# Reading the interface of a minibinder and a bacterial protein

Our target is a putative outer membrane protein from Enterobacteriaceae, or possibly one domain of it: MAVIVSRVLIDRLEPVFQGALSPGSGGVNLANRLSETFAVMNAPGIKDAYVNGQKYRTTNRNGVVIYDGMTPYRENHLMLDVSQSDSEAELRGNRKIAAPYRGAVVLVNFDTDQRKPWFIKALRADGQSLTFGYEVNDIHGHNIGVVGQGSQLFIRTNEVPSSVNVAIDKQQGLSCTITFGKEIDESRNYICQ

Our starting design is an 86-residue minibinder: MEEFIGVRPDGSYYGVIPASDEFTFTNKKPKKPKSKNLLKFKLKRDKEKNIITVTVYDKNDKELIKEEKKVDFKDKPGGLVIEVIN

Predicted structure:
């Protein structure tokens, strides 16, 4: 938040806001100063997301948009709608709530995943499908994806891994391994062994 | 250049910064921020034209957005109130 600080707001801390902005106190002078409240909405990698249903207000190529339709001192829902976005990035949670001070600049950070997505068909060595919803992990044990319908794996990663492990039995901790070359070929059927 | 005076229980925080015609805010306070998306922004006020220019940068100083907004300035001293929602 930036208080658009004309000279009506002097170098003051929270007590001045509380003393002058306590419910029903000091309002006349401060009301004239607190005419603007806006949000900087940051969703890295989410281009062309609509803000609160506004067709003319979208995140730019960097996933950032400035939104000035908030009402001070009231609960405002700040939502990003990615339905028209061609971005490969994932938006993890599309709503934030803010009740800003009048004149505040509100920096709103949305959690995103910009790693490159891969869609890989893989079967177990015996021809069986991998189990829907089971984890796909890198060689360090970090989760990078999940088994989807039809034994299709959804993976996000910054670099092509040499291999990945797919959980096959959660009770026994068993997994199988898919090995990749220098690149992932999404048209290829892989074997998890 | 940046001053922060509190953190709310949900991980949001706010600060008050002295009035100036131009200042820069960096989103990395207080200690142990909850957001991994570090930003800085620069506000430039033109009281003659009643315009504020908002420029936002990533952690590597790449400009992410720059917009002008009409505002109603008053001829009084004031501070900056900043809120961060993670």
């Amino acid at each position: 938040m930036a208080v658009i600080v004309s000279r009506v707001l002097i170098d003051r801390l929270e007590p001045v806001f509380q003393g002058a902005l306590s419910p029903g106190s000091g309002g006349v002078n401060l009301a004239n100063r607190l005419s603007e409240t806006f949000a900087v909405m940051n969703a890295p990698g989410i281009k062309d997301a609509y803000v609160n249903g506004q067709k003319y207000r979208t995140t730019n190529r960097n996933g950032v948009v400035i939104y000035d339709g908030m009402t001070p001192y009231r609960e405002n829902h700040l939502m990003l709608d990615v339905s028209q976005s061609d971005s490969e990035a994932e938006l993890r949670g599309n709503r934030k709530i803010a009740a800003p001070y009048r004149g505040a600049v509100v920096l709103v950070n949305f959690d995103t995943d910009q790693r490159k997505p891969w869609f890989i068909k893989a079967l177990r060595a015996d021809g069986q499908s991998l189990t829907f919803g089971y984890e796909v992990n890198d060689i360090h044990g970090h989760n990078i994806g999940v088994v989807g319908q039809g034994s299709q794996l959804f993976i996000r990663t910054n670099e092509v891994p040499s291999s990945v492990n797919v959980a096959i039995d959660k009770q026994q901790g068993l997994s199988c391994t898919i090995t990749f070359g220098k690149e992932i070929d999404e048209s290829r059927n892989y074997i998890c062994q | 250049m940046e001053e922060f005076i509190g953190v709310r229980p949900d991980g949001s925080y706010y600060g008050v910064i002295p009035a100036s015609d131009e200042f820069t805010f960096t989103n990395k306070k207080p200690k142990k921020p909850k957001s991994k998306n570090l930003l800085k922004f620069k506000l430039k006020r033109d009281k003659e034209k009643n315009i504020i220019t908002v420029t936002v940068y990533d952690k590597n100083d790449k400009e992410l957005i720059k917009e002008e907004k009409k505002v109603d300035f008053k001829d009084k001293p004031g501070g900056l109130v900043i809120e961060v929602i993670n």

Let's look at the site. The binder's seventh strand pairs with the backbone of target Val105, Leu107 and Asn109. Nearby, its fifth and sixth strands cover a hydrophobic patch that includes target Phe38, Val40 and Ile66, with polar residues around the rim.

Every structure and every verdict on binding here comes from computation, not from experiment. Each round makes replacements in the running best, and they carry forward only if the variant ranks higher.

## The pairing strand and the rim

We begin with I85M, in the seventh strand. Binder Ile85 rests against target Lys96, Val106 and Val108, while its backbone hydrogen-bonds to target Leu107 and Asn109.

The prediction is about level, so we keep isoleucine. In a shifted pose, methionine retains the backbone bonds but packs only against target Val108. Perhaps the backbone pairing matters more than the exact side chain.

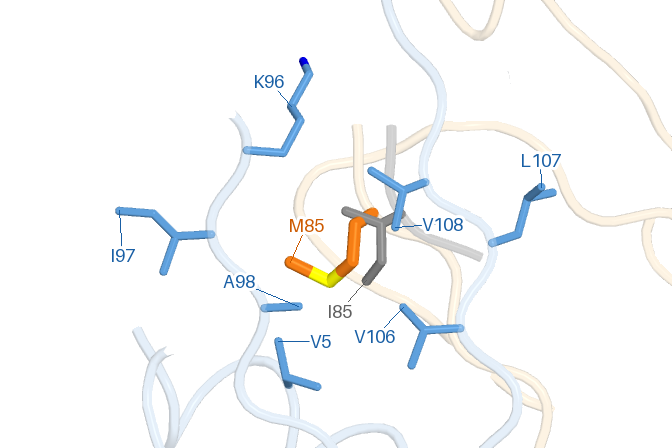
I85M near target Lys96, Val106 and Val108, with the old side chain gray, the new one orange and target residues blue. Here and below, any dashes link polar atoms that lie close in one sampled model; some don't hold up in repeat predictions, and the text doesn't count them.

Round two makes D72Q, in a binder loop where Asp72 just grazes target Ser35.

This variant underperforms in silico and is dropped. It has no reliable pose, and so faint an original contact does not explain the loss.

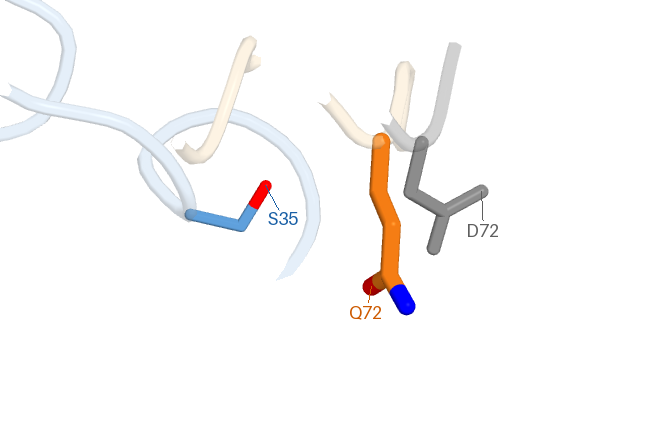
D72Q beside target Ser35, with the variant laid onto the earlier pose.

Next come K62E and L64K. Binder Lys62, in a loop, hydrogen-bonds to target Asn62. Binder Leu64, in the sixth strand, lies against target Asn62 and Val64, and its backbone bonds to target Asn60 and Asn62.

The modelled interface deteriorates, and neither replacement stays. The variant cannot be placed with confidence. Reversing a charge could hurt, as could putting lysine against a hydrophobic surface, but we cannot separate the two.

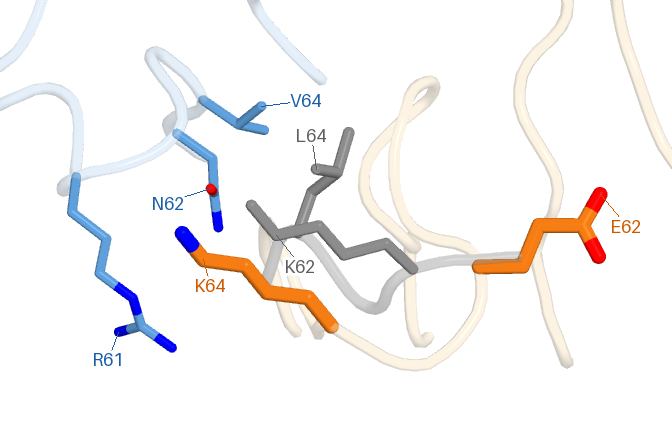
K62E and L64K on the earlier pose, near target Arg61, Asn62 and Val64.

## Loops and outlying strands

Round four combines P18N and P77V, both in loops. Binder Pro18 has no consistent partner on the target, and binder Pro77 only brushes target Leu9.

The pair comes out behind in the prediction, so both prolines remain. No dependable pose emerges. Proline restricts the backbone, so either replacement might loosen a loop.

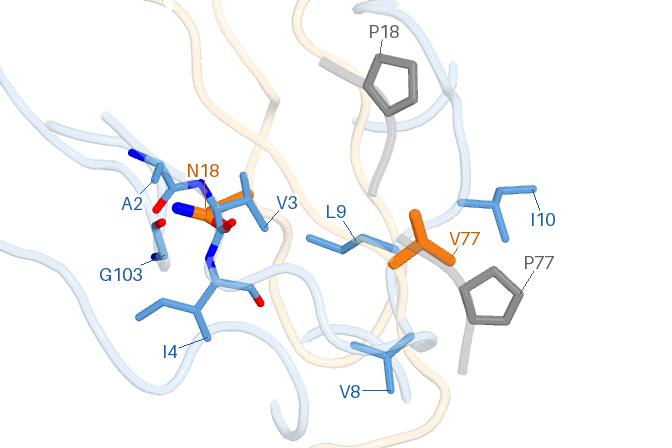
P18N and P77V on the earlier pose, with target residues including Val8, Leu9 and Ile10.

Now take R8V with F23V. Binder Arg8, in the first strand, scarcely reaches target Tyr101, while binder Phe23, in the third, makes no lasting contact.

This is expected to be a weaker binder, and we set it aside. Its placement is uncertain, and the old contacts offer little explanation. An effect on the binder's own fold is possible.

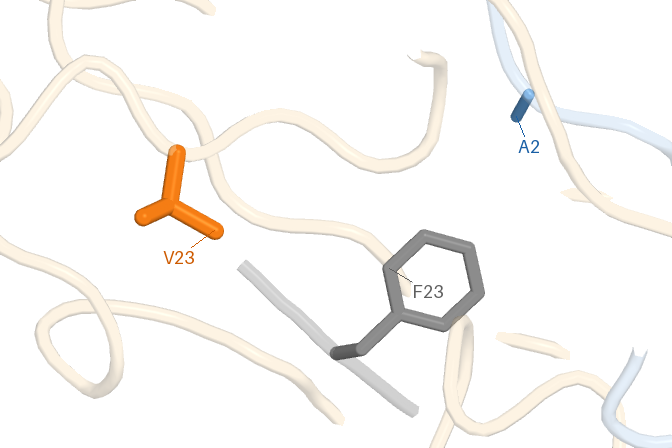
F23V near target Ala2, superimposed on the earlier pose.

Round six brings K76D and G78V to one loop. Binder Lys76 leans on target Arg7, and binder Gly78 skims target Leu9, Ile10 and Asp11.

The variant underperforms in silico, leaving the starting design as the running best. Without a trustworthy pose we can only speculate: the loop may need glycine's freedom to turn, or may tolerate the negative charge poorly.

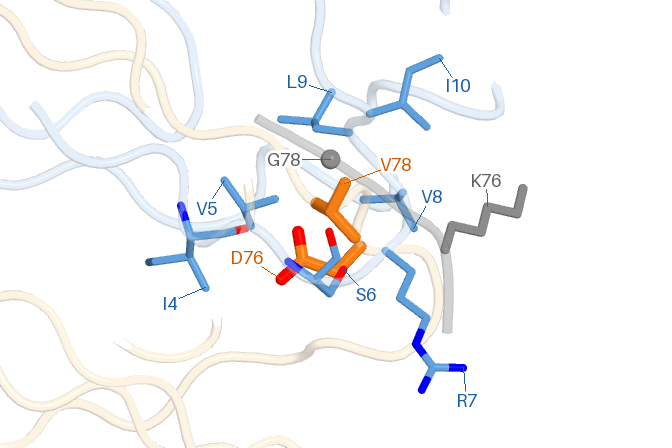
K76D and G78V on the earlier pose, beside target Ile4 through Ile10.

## Around target Val105 and Leu107

Round seven pairs D72K with V81P. Binder Asp72 has its glancing contact with target Ser35. Binder Val81, in the seventh strand, sits against target Tyr101 and Ala104 and pairs with the backbone of target Val105.

The modelled interface improves, and both replacements enter the running best. The pose shifts, with binder Pro81 keeping valine's contacts and adding target Gly103, while binder Lys72 merely brushes target Leu13, Glu14 and Val16. Binder Lys69 stops packing against target Asp68, and binder Glu83 lets go of target Pro100 and Tyr101. Proline can still accept a backbone hydrogen bond and may hold the strand in a useful shape, although neither replacement is tested alone.

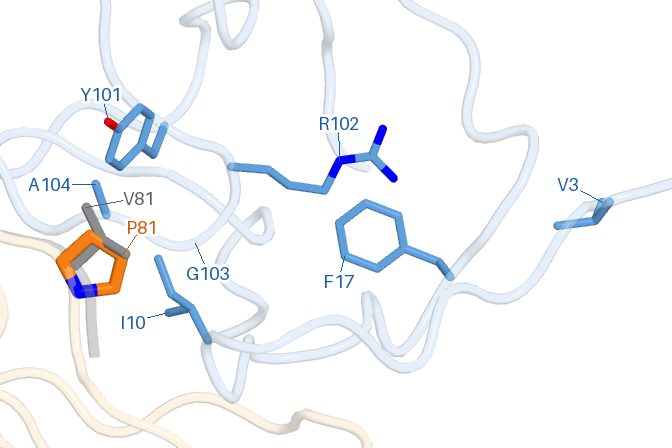
V81P among target Tyr101, Arg102, Gly103 and Ala104.

Now consider F41L, in the fourth strand, where binder Phe41 lies against target Val105 and Leu107.

Leucine comes out ahead in the prediction and carries forward. It touches the same target residues, and binder Asn37 gains a backbone hydrogen bond to target Asn109. A smaller hydrophobic side chain probably fits this space better than a rigid ring.

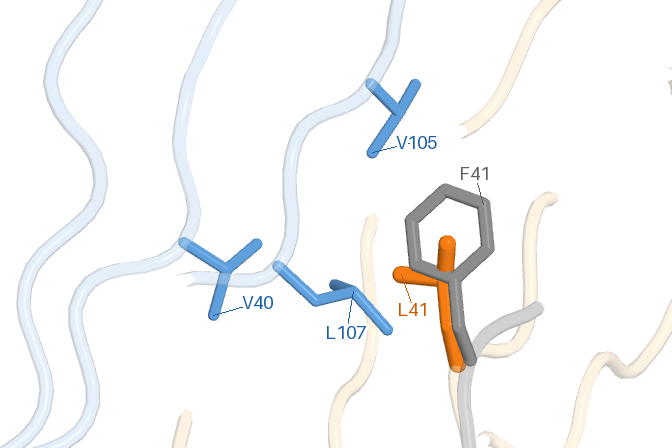
F41L beside target Val40, Val105 and Leu107.

Round nine makes N37K and L41F. Binder Asn37, in a loop, contacts target Pro44 and Asn109, with hydrogen bonds to that asparagine and to the backbone of target Phe110. Binder Leu41 covers target Val105 and Leu107.

The modelled interface deteriorates sharply, and we discard the pair. In the shifted pose, binder Lys37 hardly reaches target Asn109, and binder Phe41 moves to target Val40. New packing of binder Tyr14 on target Val5, and of binder Leu39 on target Leu107, does not compensate. Lost hydrogen bonds and added bulk may both contribute.

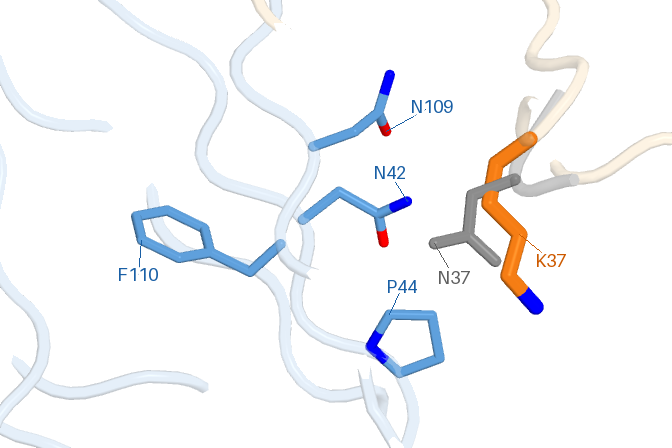
N37K near target Asn42, Pro44, Asn109 and Phe110.

## Along the sixth and seventh strands

Round ten is E63Q, in a loop where binder Glu63 lightly touches target Asn62.

The computed ranking hardly moves, and glutamate stays. Glutamine makes the same marginal contact, suggesting that this charge matters little.

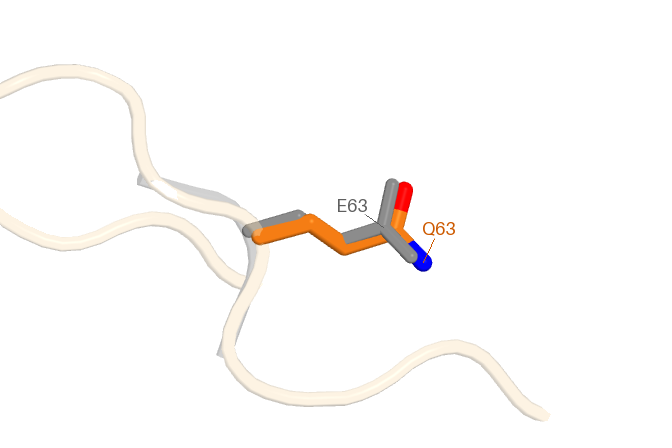
E63Q, with no target residue close enough to draw.

Next we have L43I and E67I. Binder Leu43, in the fourth strand, grazes target Phe38 and Val105, and binder Glu67, in the sixth, rests on target Ile66.

This is expected to be a much weaker binder, so neither is kept. The pose shifts, and binder Ile67 contacts target Phe38 as well as Ile66. But binder Ile43 has no stable contact, and binder Val54 loses target Ile66. Isoleucine branches close to the backbone, which at either position might disturb neighbouring packing.

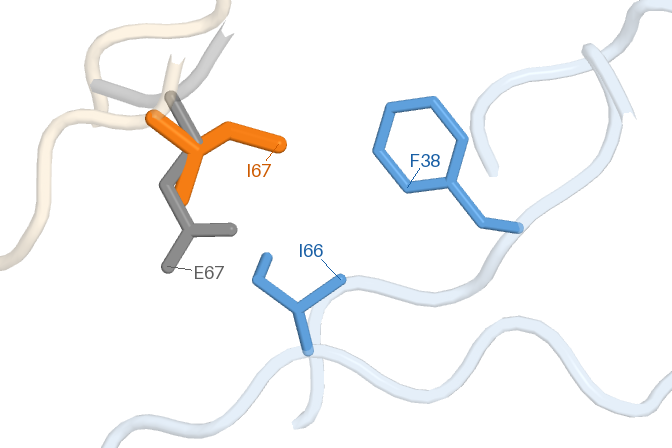
E67I near target Phe38 and Ile66, with the old binder laid onto the new pose.

Round twelve combines P81V and N86D. Binder Pro81 sits against target Tyr101, Gly103 and Ala104 and pairs with target Val105. The binder's terminal Asn86 hydrogen-bonds to target Asn109.

The variant falls far behind in the prediction and is dropped. It adopts a different pose, with binder Val81 on target Ser35 and binder Asp86 just reaching target Asp68. Both positions have left their old partners, possibly through lost rigidity, added charge or both.

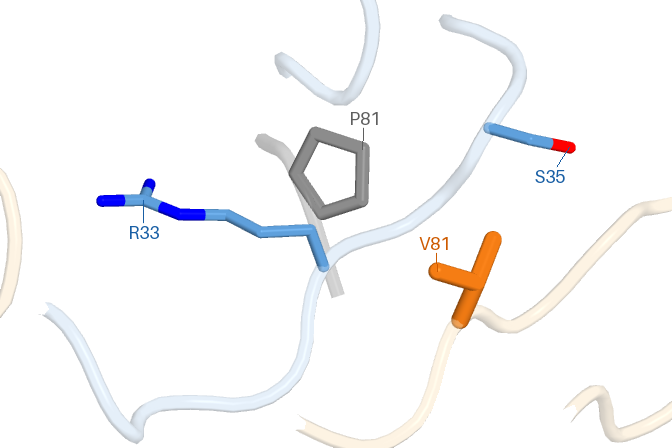
P81V near target Arg33 and Ser35, with the old binder laid onto the new pose.

Then come K74S and E83Q. Binder Lys74, in a loop, contacts target Arg12 and Glu14, forming a salt bridge with the latter. Binder Glu83 lies against target Val106 and pairs with the backbone of target Val105 and Leu107.

In silico it is roughly a tie, and the running best stands. Binder Gln83 preserves the strand contacts, while binder Ser74 makes a backbone hydrogen bond to target Glu36. Binder Lys69, Lys72 and Phe73 gain contacts with target Arg33, Leu34 and Glu36 respectively, but binder Asn37, Ile65 and Leu80 give some up. The gains and losses may cancel.

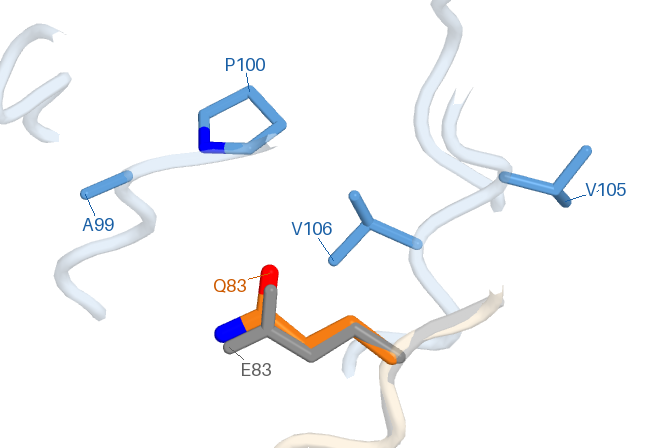
E83Q beside target Ala99, Pro100, Val105 and Val106.

## The hydrophobic face and its edges

Round fourteen makes I52L and K76F. Binder Ile52, in the fifth strand, has no persistent target contact, and binder Lys76 now only skims target Asp11.

The pair outperforms the running best in silico, and both carry forward. In a shifted pose, binder Leu52 reaches target Phe38, and binder Phe76 lies against target Glu36, Arg102 and Gly103. Binder Asp75 gains a salt bridge to target Arg102, and binder Ile17 and Leu39 pick up target Val105 and Leu107 respectively. Meanwhile, binder Phe25 leaves target Leu107, binder Leu41 leaves target Val105, and binder Asn37 loses its backbone bond to target Asn109. Better packing is a plausible reason, though we cannot assign it to one replacement.

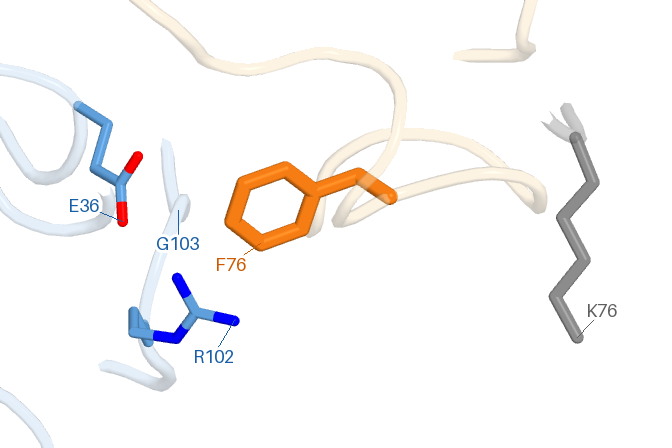
K76F near target Glu36, Arg102 and Gly103, with the old binder laid onto the new pose.

With E83D, we shorten binder Glu83, which still touches target Val106 and pairs with target Val105 and Leu107.

The modelled interface holds about steady, so we retain glutamate. Aspartate makes the same contacts, as glutamine does, suggesting that this position works mainly through its backbone.

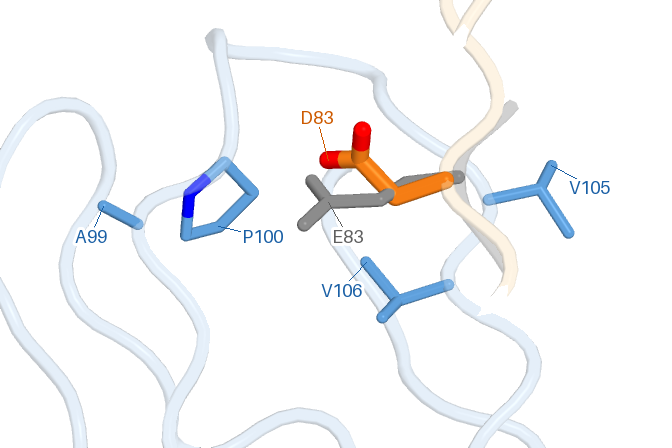
E83D beside target Ala99, Pro100, Val105 and Val106.

Round sixteen makes L41F alone, with binder Leu41 now resting on target Leu107.

The prediction puts phenylalanine far behind, and leucine stays. The ring keeps target Leu107 and adds target Val40, but the pose shifts. As in the earlier comparisons at this position, its bulk seems to hinder the fit.

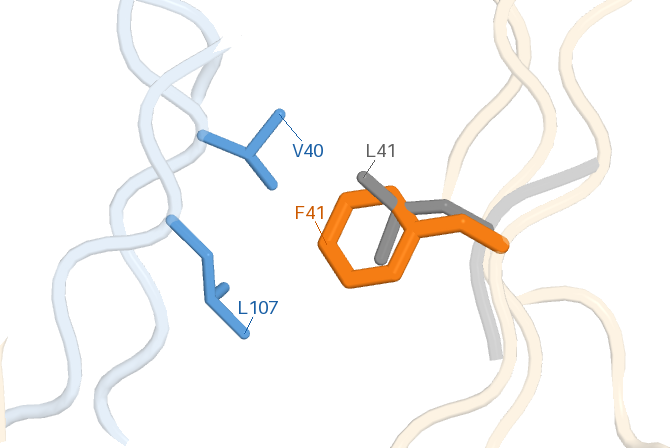
L41F near target Val40 and Leu107, with the old binder laid onto the new pose.

Round seventeen is K70L, in the sixth strand, where the backbone of binder Lys70 hydrogen-bonds to target Ser35.

Predicted binding is much the same, so lysine remains. As the pose shifts, leucine trades that bond for packing against target Arg33, and binder Glu67 gains a salt bridge to target Arg57. It looks like an even exchange.

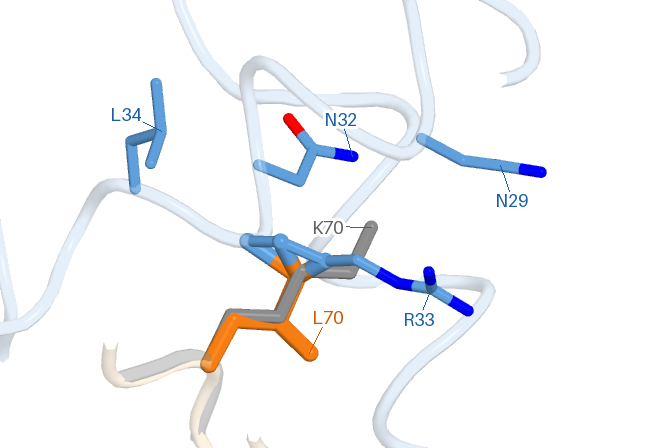
K70L near target Asn29, Asn32, Arg33 and Leu34, with the old binder laid onto the new pose.

## The whole interface

The best design overall comes from round fourteen and carries F41L, I52L, D72K, K76F and V81P. It ranks far above the start in the prediction, with a confidently modelled interface.

Here is its sequence: MEEFIGVRPDGSYYGVIPASDEFTFTNKKPKKPKSKNLLKLKLKRDKEKNILTVTVYDKNDKELIKEEKKVKFKDFPGGLPIEVIN

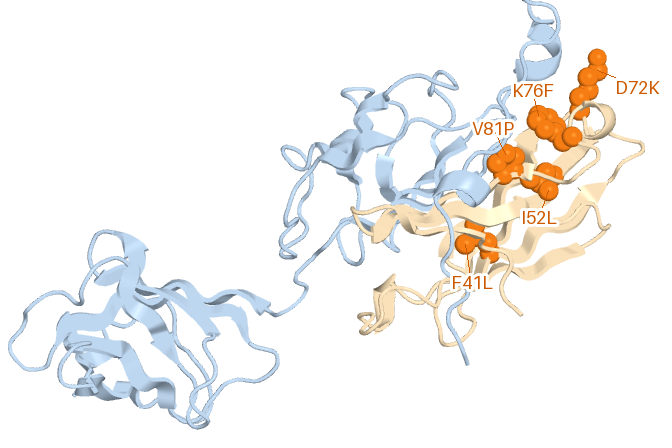
The final complex, with the target pale blue, the binder pale orange and side chains that differ from the start as orange spheres.

So what does this target want? The predictions favor a binder strand, positions 81 to 85, paired with target Val105, Leu107 and Asn109. Proline at binder position 81 is favored in company with Lys72. Position 83 tolerates glutamate, glutamine or aspartate, and position 85 accepts isoleucine or methionine, at least in the starting design.

Beside that strand, they favor moderately sized hydrophobic side chains, most clearly binder Leu41 against target Leu107. Binder Leu52, Val54, Val56, Leu64 and Ile65 cover the patch around target Phe38, Val40, Val64 and Ile66. At the rim, binder Phe76, favored together with Leu52, lies beside target Arg102, while binder Asn37 and Asn86 offer neutral polar side chains to target Asn109.

The clearest thing to avoid in the binder is phenylalanine at 41, and glutamine at 72 also fares poorly in the models. Paired replacements suggest, less certainly, caution about charges at 37, 64 and 86, acidic residues at 62 and 76, isoleucine at 43 and 67, and removing loop prolines or glycine.